Target, Protein yippee-like: MGLSYNIYLNSSKIYGCKNCKTHLSNHDDIISRNFRGQHGKAYLFDNVVNVTESEPNERNMTTGRHIVRDIHCRQCKETVGWKYDKAYEASEKYKEGKFILEGELLCTVS

Starting nanobody, numbered sequentially along its chain: EVQLVESGGGLVQPGGSLRLSCAASGFTFSDYYMSWVRQAPGKGLEWVADISRDSSFLYYVDSVKGRFTISRDNAKKSLYLQMNSLRAEDTAVYYCARDDGDYNDDGGTYHRGQGTLVTVSS

Folding the sequences together gives this model.
């Protein structure tokens, strides 16, 4: 059942769910800060923990069509971002398997 | 109309401190994600720090982490950057930026002021 949701990260800054503080990722996993979500600035992360994934859904984005899954905090079920399953444009393939967390849905939990 | 007015820059010695302020008007300040961005002489823009609407999420570029603190006061419609342990490489024009992003998966636009110059020199 449950391991600690405090996955040990080698960063000085850990980000958690804004609603319940469950740890989701850390600063060192940020790949890019050039993203926007429905709630403002968003960040592309290499790895995210303690989330559940929705069914895949096709989404039209500024950079083309993608297959994404909404991701939710495992503890409180609040939506926190999405995961890229597939990018149809070759230049966008680097996103596949990576996660968006929206800054307004996060808190700094140091 | 949207206005962002930065202040607090100046000449300071290495190791010193400055506090930058940004007065916002013409929009509902508390609805927006805010950033400090800087441009060193002859260089491109560097996003230095980000703060969410209620301050619960903060981001800093690695070169300033532990030295700079972003904060906001929504009642006063103001954004701040406390800069400690300043170094020569912090010399730049500092801009207050409002994130104008729309829903999408890539970078959006932003609104910024005219900037305030910080010079760190002995």
């Amino acid at each position: 059942m449950g391991l600690s949701y405090n996955i040990y990260l080698n960063s000085s800054k850990i980000y958690g769910c804004k609603n319940c503080k469950t740890h989701l990722s850390n600063h060192d996993d940020i790949i890019s800060r050039n993203f926007r979500g429905q709630h403002g600035k968003a960040y592309l992360f290499d790895n995210v923990v303690n989330v559940t994934e929705s069914e895949p859904n096709e989404r039209n984005m500024t950079t083309g069509r993608h297959i994404v899954r909404d991701i939710h905090c495992r503890q409180c079920k609040e939506t926190v971002g999405w995961k890229y399953d597939k990018a149809y444009e070759a230049s966008e393939k680097y996103k596949e398997g990576k996660f968006i967390l929206e800054g307004e849905l996060l808190c700094t939990v140091s | 109309e949207v206005q962002l007015v930065e202040s607090g820059g100046g000449l300071v010695q290495p190791g010193g401190s400055l506090r930058l302020s940004c007065a916002a008007s013409g929009f509902t300040f508390s609805d927006y994600y805010m950033s400090w961005v800087r441009q060193a002489p002859g260089k491109g823009l560097e996003w230095v720090a980000d703060i969410s609407r209620d301050s619960s999420f903060l981001y800093y570029v690695d070169s300033v982490k532990g030295r700079f603190t972003i904060s906001r006061d929504n009642a006063k419609k103001s954004l701040y950057l406390q800069m400690n342990s300043l170094r020569a490489e912090d010399t730049a024009v500092y801009y207050c930026a409002r994130d104008d992003g729309d829903y999408n998966d890539d970078g959006g636009t932003y609104h910024r002021g005219q900037g305030t110059l910080v010079t760190v020199s002995s």

All structures and binding outcomes here are computed rather than measured.

## Step 1: position 56

Q: What does p.Ser56Leu do in the binder's CDR2?

A: Predicted binding is about the same, and the starting design remains the parent sequence. Leucine gives up serine's hydrogen bond to the backbone of target Leu106 and gains contact with target Lys18, keeping the contacts with target Cys107 and Thr108. The gains and losses may simply cancel.

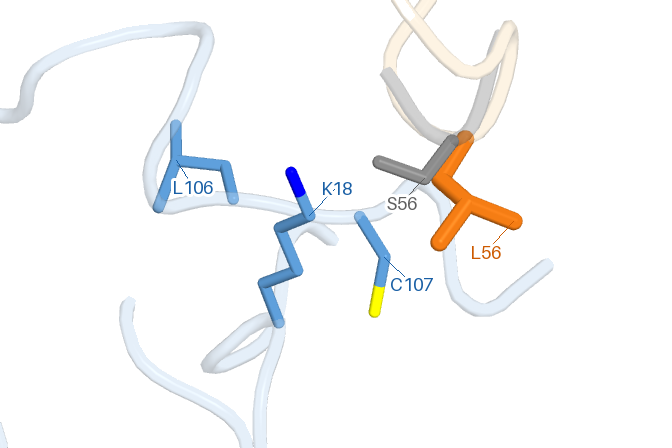
Binder p.Ser56Leu, old side chain gray and new orange, with target Lys18, Leu106 and Cys107 in blue. The close-ups each come from a single predicted structure, whose polar contacts are dashed; a bond that most other predictions lack is treated as absent in the text.

## Step 2: CDR2 and CDR3

Q: What if we combine p.Asp50Asn, p.Phe57Arg and p.Leu58Tyr in CDR2 with p.Asp99Gly in CDR3?

A: The variant is predicted to bind far more weakly. Binder Asp50 and Asp99 lose the charges that pair with target Arg33 and Arg36, and the well-packed Phe57 ring is gone. No reliable pose emerges, and we cannot single out one substitution.

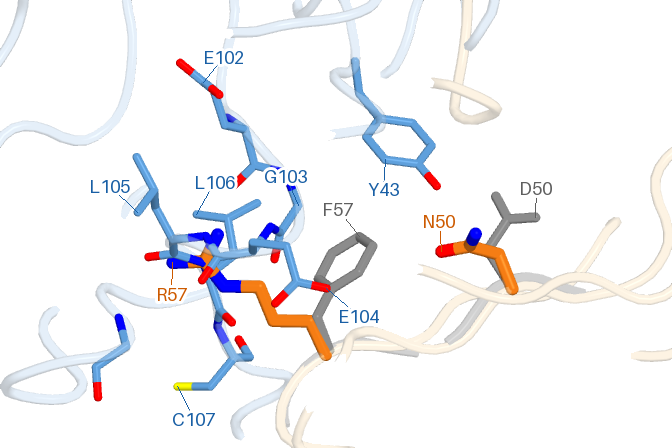
Binder p.Phe57Arg and p.Asp50Asn, overlaid on the parent pose, with target Tyr43, Gly103 and Leu106.

## Step 3: position 53

Q: How does shortening a CDR2 side chain with p.Arg53Ser turn out?

A: It is superior by the score and becomes the parent sequence. Arginine forms a salt bridge with target Glu104; serine replaces this with a hydrogen bond and keeps the backbone bond to the same residue. A small hydroxyl may satisfy the glutamate without the cost of immobilizing a long side chain.

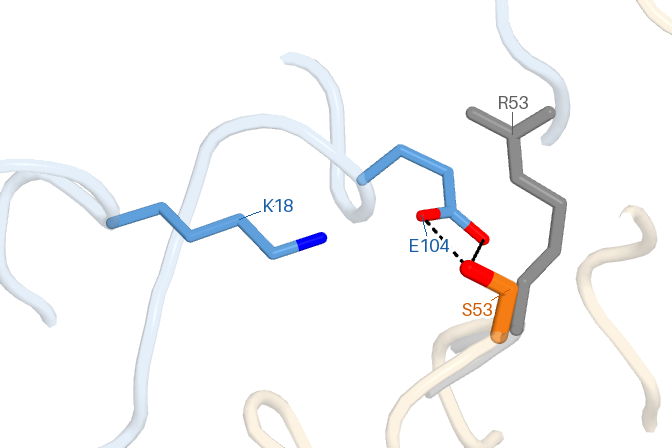
Binder p.Arg53Ser beside target Lys18 and Glu104.

## Step 4: four positions together

Q: What follows from p.Asp50Gly, p.Ser52Asn and p.Phe57Tyr in CDR2, plus p.Gly101Ala in CDR3?

A: Much weaker binding is predicted, with no dependable placement on the target. Glycine cannot reproduce binder Asp50's bonds to target Arg33 and Tyr43, while the other three substitutions add bulk near the target. Either effect could contribute.

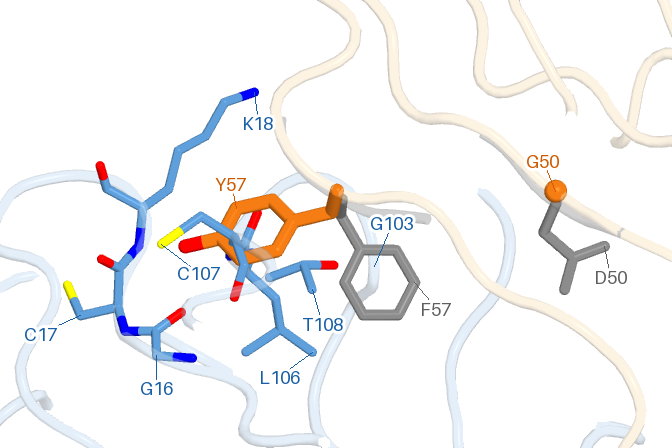
Binder p.Phe57Tyr and p.Asp50Gly, overlaid on the parent pose, with target Gly103, Leu106 and Cys107.

## Step 5: two arginines

Q: Suppose we make p.Ser52Leu, p.Ser53Arg, p.Phe57Tyr and p.Asp99Arg together?

A: This design is far inferior by the score, and its pose is uncertain. It reverses step 3 and puts a positive charge where binder Asp99 pairs with target Arg36. Repulsion is plausible, but cannot be separated from the CDR2 changes.

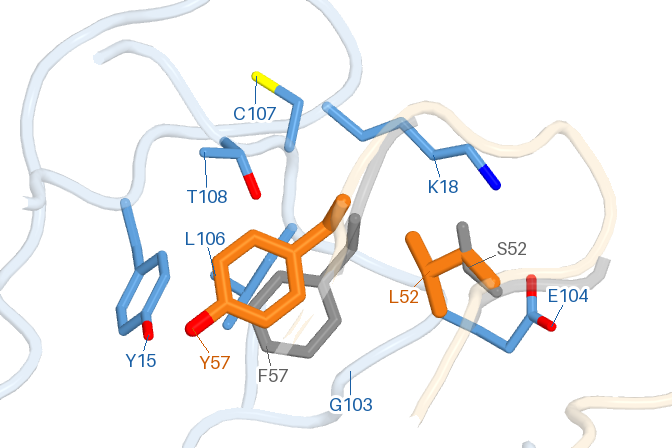
Binder p.Phe57Tyr and p.Ser52Leu, overlaid on the parent pose, with target Tyr15, Glu104 and Leu106.

## Step 6: all three CDRs

Q: What happens with larger residues across the loops, through p.Tyr33Trp, p.Ser52Ile, p.Gly101Arg and p.Asp106Arg?

A: The nanobody is predicted to bind far more weakly. In the parent sequence, Tyr33 and Ser52 lie against target Glu104, and binder Gly101 grazes target Gly37, His39 and Gly40. Crowding is a reasonable guess, though no trustworthy pose confirms it.

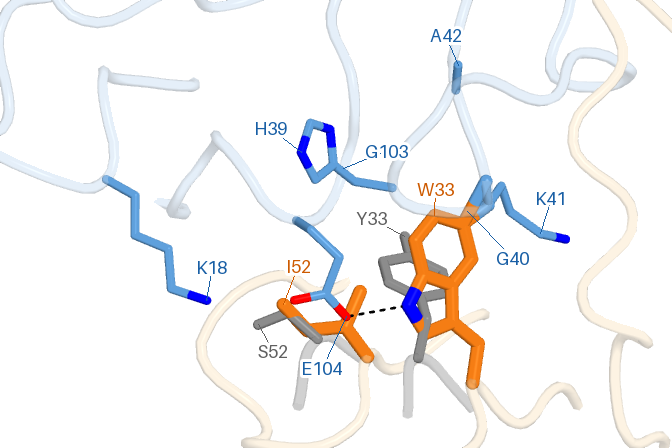
Binder p.Tyr33Trp and p.Ser52Ile near target Lys41, Gly103 and Glu104.

## Step 7: a ring at 53

Q: How does p.Ser53Tyr compare with the parent sequence?

A: By the score it is far inferior. Serine hydrogen-bonds to target Glu104, whereas the tyrosine variant has no settled pose. Since flexible arginine fits here in the starting design, the difficulty may be the rigid ring more than size alone.

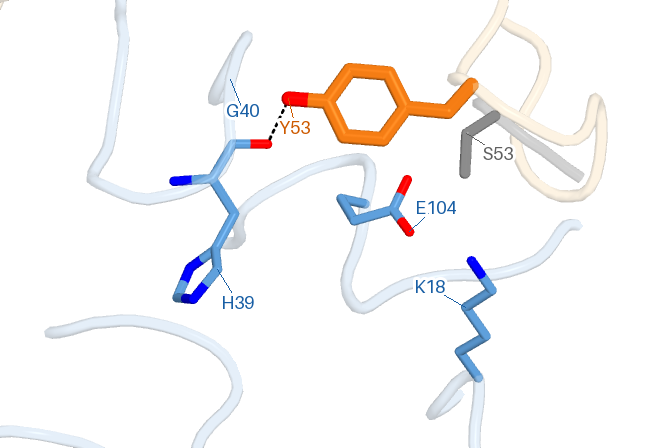
Binder p.Ser53Tyr with target Lys18, His39, Gly40 and Glu104.

## Step 8: position 104

Q: What is the effect of a proline in CDR3, p.Asn104Pro?

A: The variant is predicted to bind more weakly. Asparagine rests against target Trp82, while proline only brushes target Arg36, Met61 and Trp82. Its constrained backbone may keep the loop from fitting closely.

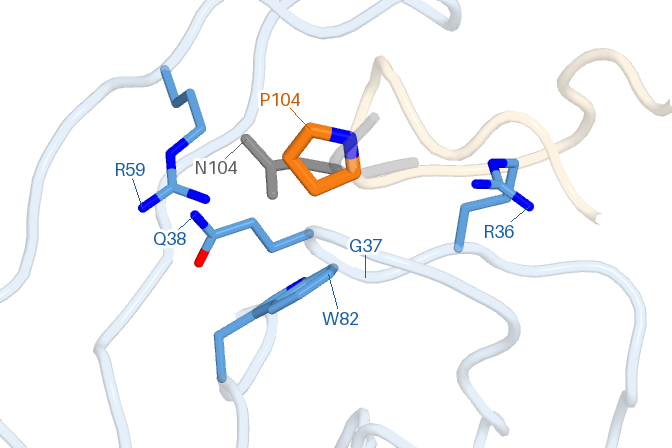
Binder p.Asn104Pro near target Arg36 and Trp82.

## Step 9: position 57

Q: What comes of exchanging a CDR2 ring for an amide, p.Phe57Asn?

A: Predicted binding is far weaker, and the complex cannot be modelled with confidence. Phenylalanine nestles against target Tyr15, Tyr43, Gly103, Leu106 and Cys107. A short, polar amide probably cannot cover this largely hydrophobic patch.

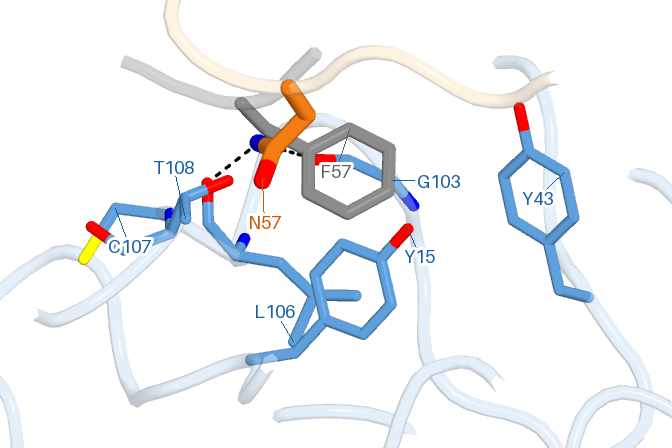
Binder p.Phe57Asn among target Tyr15, Tyr43, Leu106 and Cys107.

## Step 10: position 33

Q: Turning to CDR1, what about p.Tyr33Arg?

A: It is far inferior by the score, with no credible pose. Tyrosine contacts target Lys41, Tyr43, Gly103 and Glu104, and hydrogen-bonds to that Tyr43. A long, positive side chain may fit poorly beside the target's lysine, despite the glutamate nearby.

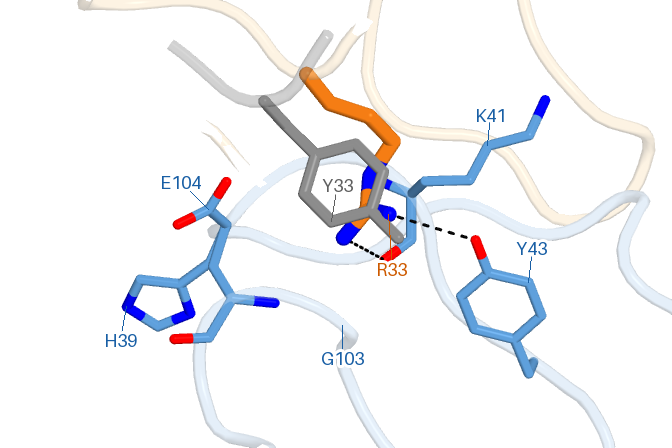
Binder p.Tyr33Arg with target Lys41, Tyr43 and Glu104.

## Step 11: two pairs

Q: How do p.Ser56His and p.Phe57Val in CDR2 fare alongside p.Asp102Glu and p.Thr109Ser in CDR3?

A: The combination is predicted to bind much more weakly, and its placement is unresolved. In the parent sequence, Asp102 makes a backbone bond to target Gly37 and Thr109 scarcely reaches target Arg36. Step 9 makes the lost Phe57 ring a suspect, but the other substitutions may matter too.

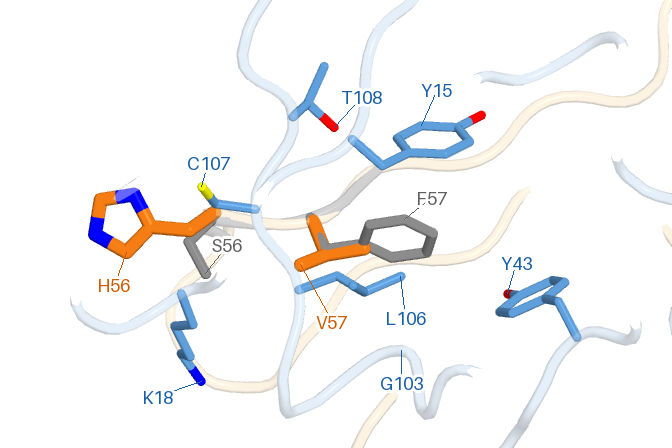
Binder p.Phe57Val and p.Ser56His, overlaid on the parent pose, with target Tyr15, Tyr43 and Thr108.

## Step 12: CDR1 and CDR3

Q: What do we get from p.Tyr33Ser, p.Gly101Phe, p.Asn104Ile and p.Gly108Glu?

A: The design is about level by the score, so the parent sequence stays. Binder Ser33 loses most of tyrosine's contacts, but Phe101 meets target Gly40, Ile104 keeps contact with target Trp82, and the binder's new Glu108 forms a salt bridge with target Lys41. Either these gains compensate or the tyrosine matters less than its contacts suggest.

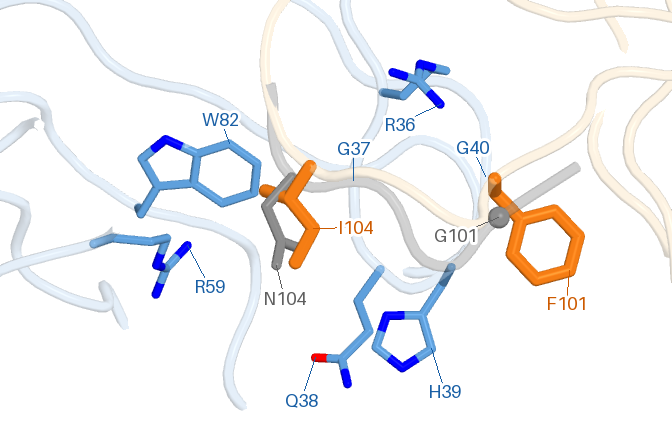
Binder p.Asn104Ile and p.Gly101Phe near target Gly40 and Trp82.

## Step 13: moving a charge

Q: What if p.Ser53Glu and p.Leu58Tyr accompany p.Gly101Asn and p.Asp105Val?

A: Binding is predicted to be far weaker, without a reliable pose. Valine cannot make binder Asp105's salt bridge to target Lys95 or its hydrogen bonds to target Thr63 and Tyr84. Binder Glu53 might also repel target Glu104; this step isolates neither explanation.

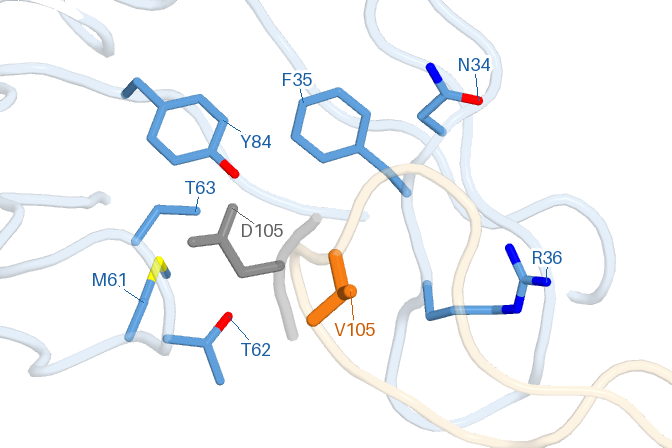
Binder p.Asp105Val, overlaid on the parent pose, with target Met61, Thr63 and Tyr84.

## Step 14: position 100

Q: What does removing a CDR3 charge with p.Asp100Asn do?

A: It leaves predicted binding essentially unchanged and is not carried forward. Neither residue makes lasting contact with the target, which probably explains the indifference. Elsewhere, binder Asp50 loses its contact with target Lys41, at no evident cost.

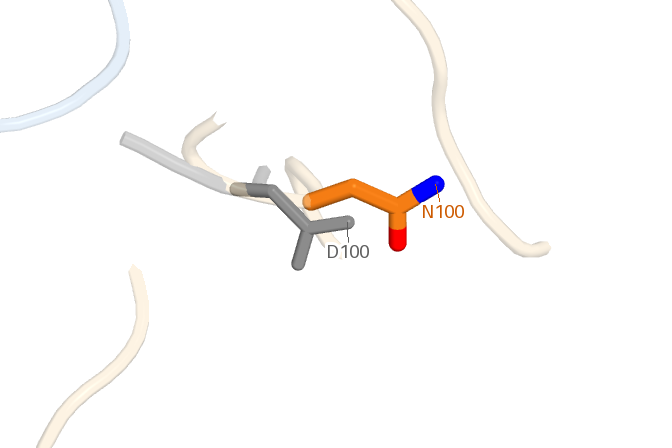
Binder p.Asp100Asn, with no target residue near enough to draw.

## Step 15: another ring at 33

Q: How does p.Tyr33Trp behave on its own?

A: The result is far inferior by the score, and the binding pose is uncertain. Tryptophan stays aromatic, but may be too broad for tyrosine's place between target Lys41, Tyr43 and Glu104. Steps 10 and 12 also suggest that this position accepts shrinking more readily than growth.

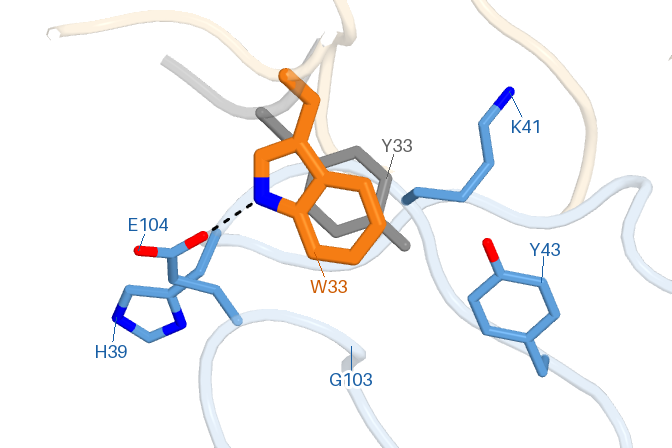
Binder p.Tyr33Trp beside target Lys41, Tyr43 and Glu104.

## Step 16: position 52

Q: What happens when p.Ser52Lys adds a positive charge to CDR2?

A: The nanobody is predicted to bind far more weakly. Serine sits against target Glu104, so a salt bridge might seem available, yet lysine yields no convincing pose. Space may be the limit, consistent with the earlier combinations carrying asparagine, leucine or isoleucine here.

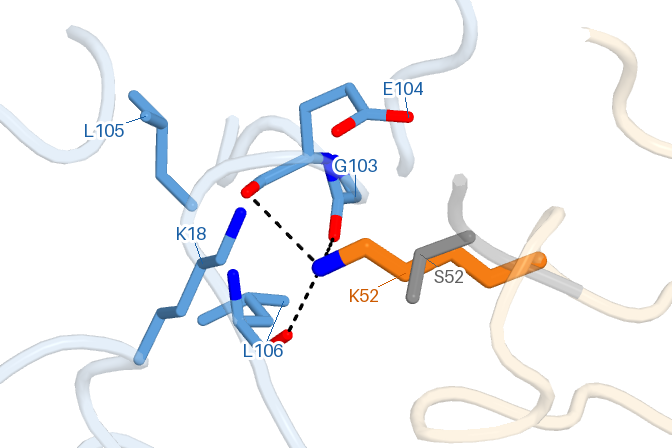
Binder p.Ser52Lys with target Lys18, Gly103 and Glu104.

## Step 17: position 50

Q: What if we keep the charge and lengthen the side chain, with p.Asp50Glu in CDR2?

A: This variant is inferior by the score. Glutamate retains the salt bridge to target Arg33 and the hydrogen bond to target Tyr43, and even adds a salt bridge to target Lys41. The contacts do not explain the decline.

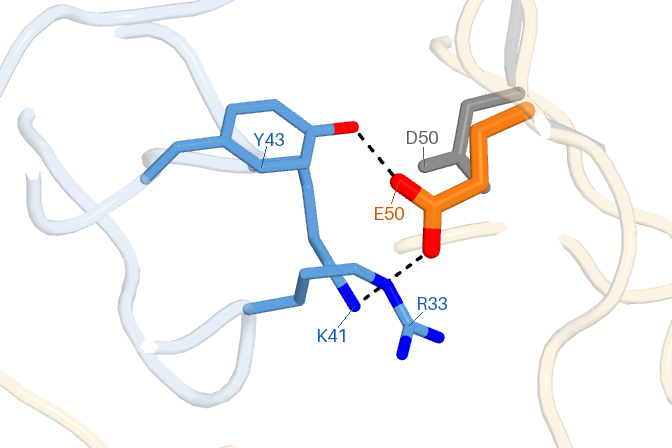
Binder p.Asp50Glu among target Arg33, Lys41 and Tyr43.

## Step 18: across the loops

Q: How do p.Tyr33Ala, p.Ser56Asn, p.Asn104Ile and p.Asp106Ser perform together?

A: The design is predicted to bind more tightly, and all four enter the parent sequence. Binder Ala33 only grazes target Glu104, while binder Asn56 adds contact with target Cys107 and keeps the backbone bond to target Thr108. Binder residue 104 leaves target Trp82 and takes over the backbone bond to target Thr62 from binder residue 106, whose serine now lies against target Phe35. CDR3 may be seated better, but no single substitution can take the credit.

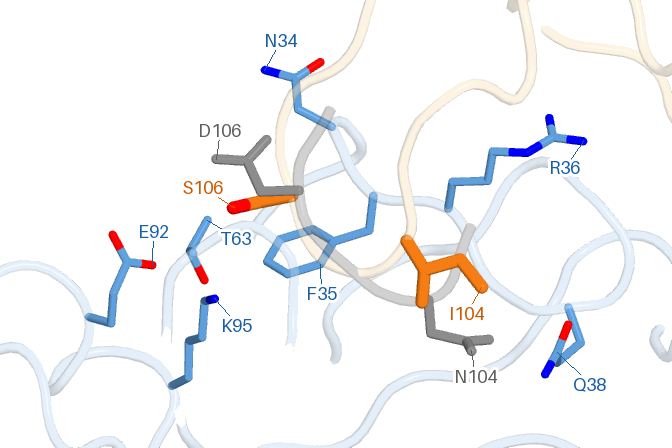
Binder p.Asn104Ile and p.Asp106Ser near target Phe35, Arg36 and Thr63.

## Step 19: position 59

Q: What does p.Tyr59Leu do in CDR2?

A: It is superior by the score and is kept. Tyrosine contacts target His27, Ile30, Arg33 and Tyr43; leucine keeps Ile30 and Tyr43 and adds target Tyr15. A compact aliphatic group may suit these hydrophobic neighbours better. Elsewhere, binder Asn56 gains contact with target Lys18, and the backbone of binder Gly101 hydrogen-bonds to target Arg36.

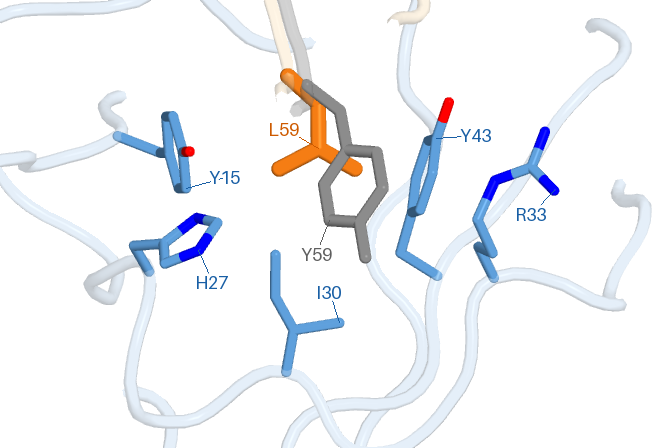
Binder p.Tyr59Leu with target Tyr15, His27, Ile30, Arg33 and Tyr43.

## What the predictions favor

The best design overall comes from step 19: EVQLVESGGGLVQPGGSLRLSCAASGFTFSDYAMSWVRQAPGKGLEWVADISSDSNFLLYVDSVKGRFTISRDNAKKSLYLQMNSLRAEDTAVYYCARDDGDYIDSGGTYHRGQGTLVTVSS

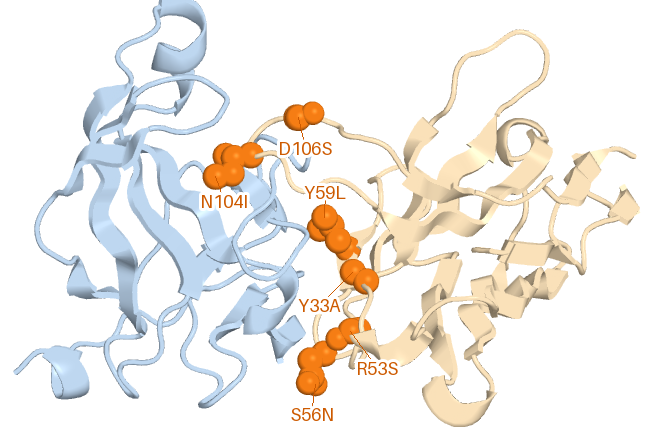
The whole final complex, target pale blue and binder pale orange, with side chains that differ from the start as orange spheres.

This design carries p.Tyr33Ala, p.Arg53Ser, p.Ser56Asn, p.Tyr59Leu, p.Asn104Ile and p.Asp106Ser. It is predicted to bind far more tightly than the start, with moderate confidence in the modelled interface.

The predictions favor a CDR2 that covers the target's hydrophobic surface: binder Phe57 against target Tyr15, Tyr43 and Leu106, and binder Leu59 reaching target Ile30. Around these they favor short polar residues, with serine at binder positions 52 and 53 near target Glu104, and backbone bonds from positions 56 and 58 to target Thr108. Binder aspartates 50, 54, 99 and 105 pair with target Arg33, Lys18, Arg36 and Lys95, respectively, although only position 50 is tested alone, and there aspartate is preferred to glutamate.

They disfavor, in the binder, tryptophan or arginine at 33, lysine at 52, tyrosine at 53, proline at 104 and replacing Phe57. Small residues at 33 are accepted, at least in combination. Overall, the predictions favor hydrophobic side chains on the hydrophobic patch, short acids opposite the target's basic residues, and little bulk beside target Glu104.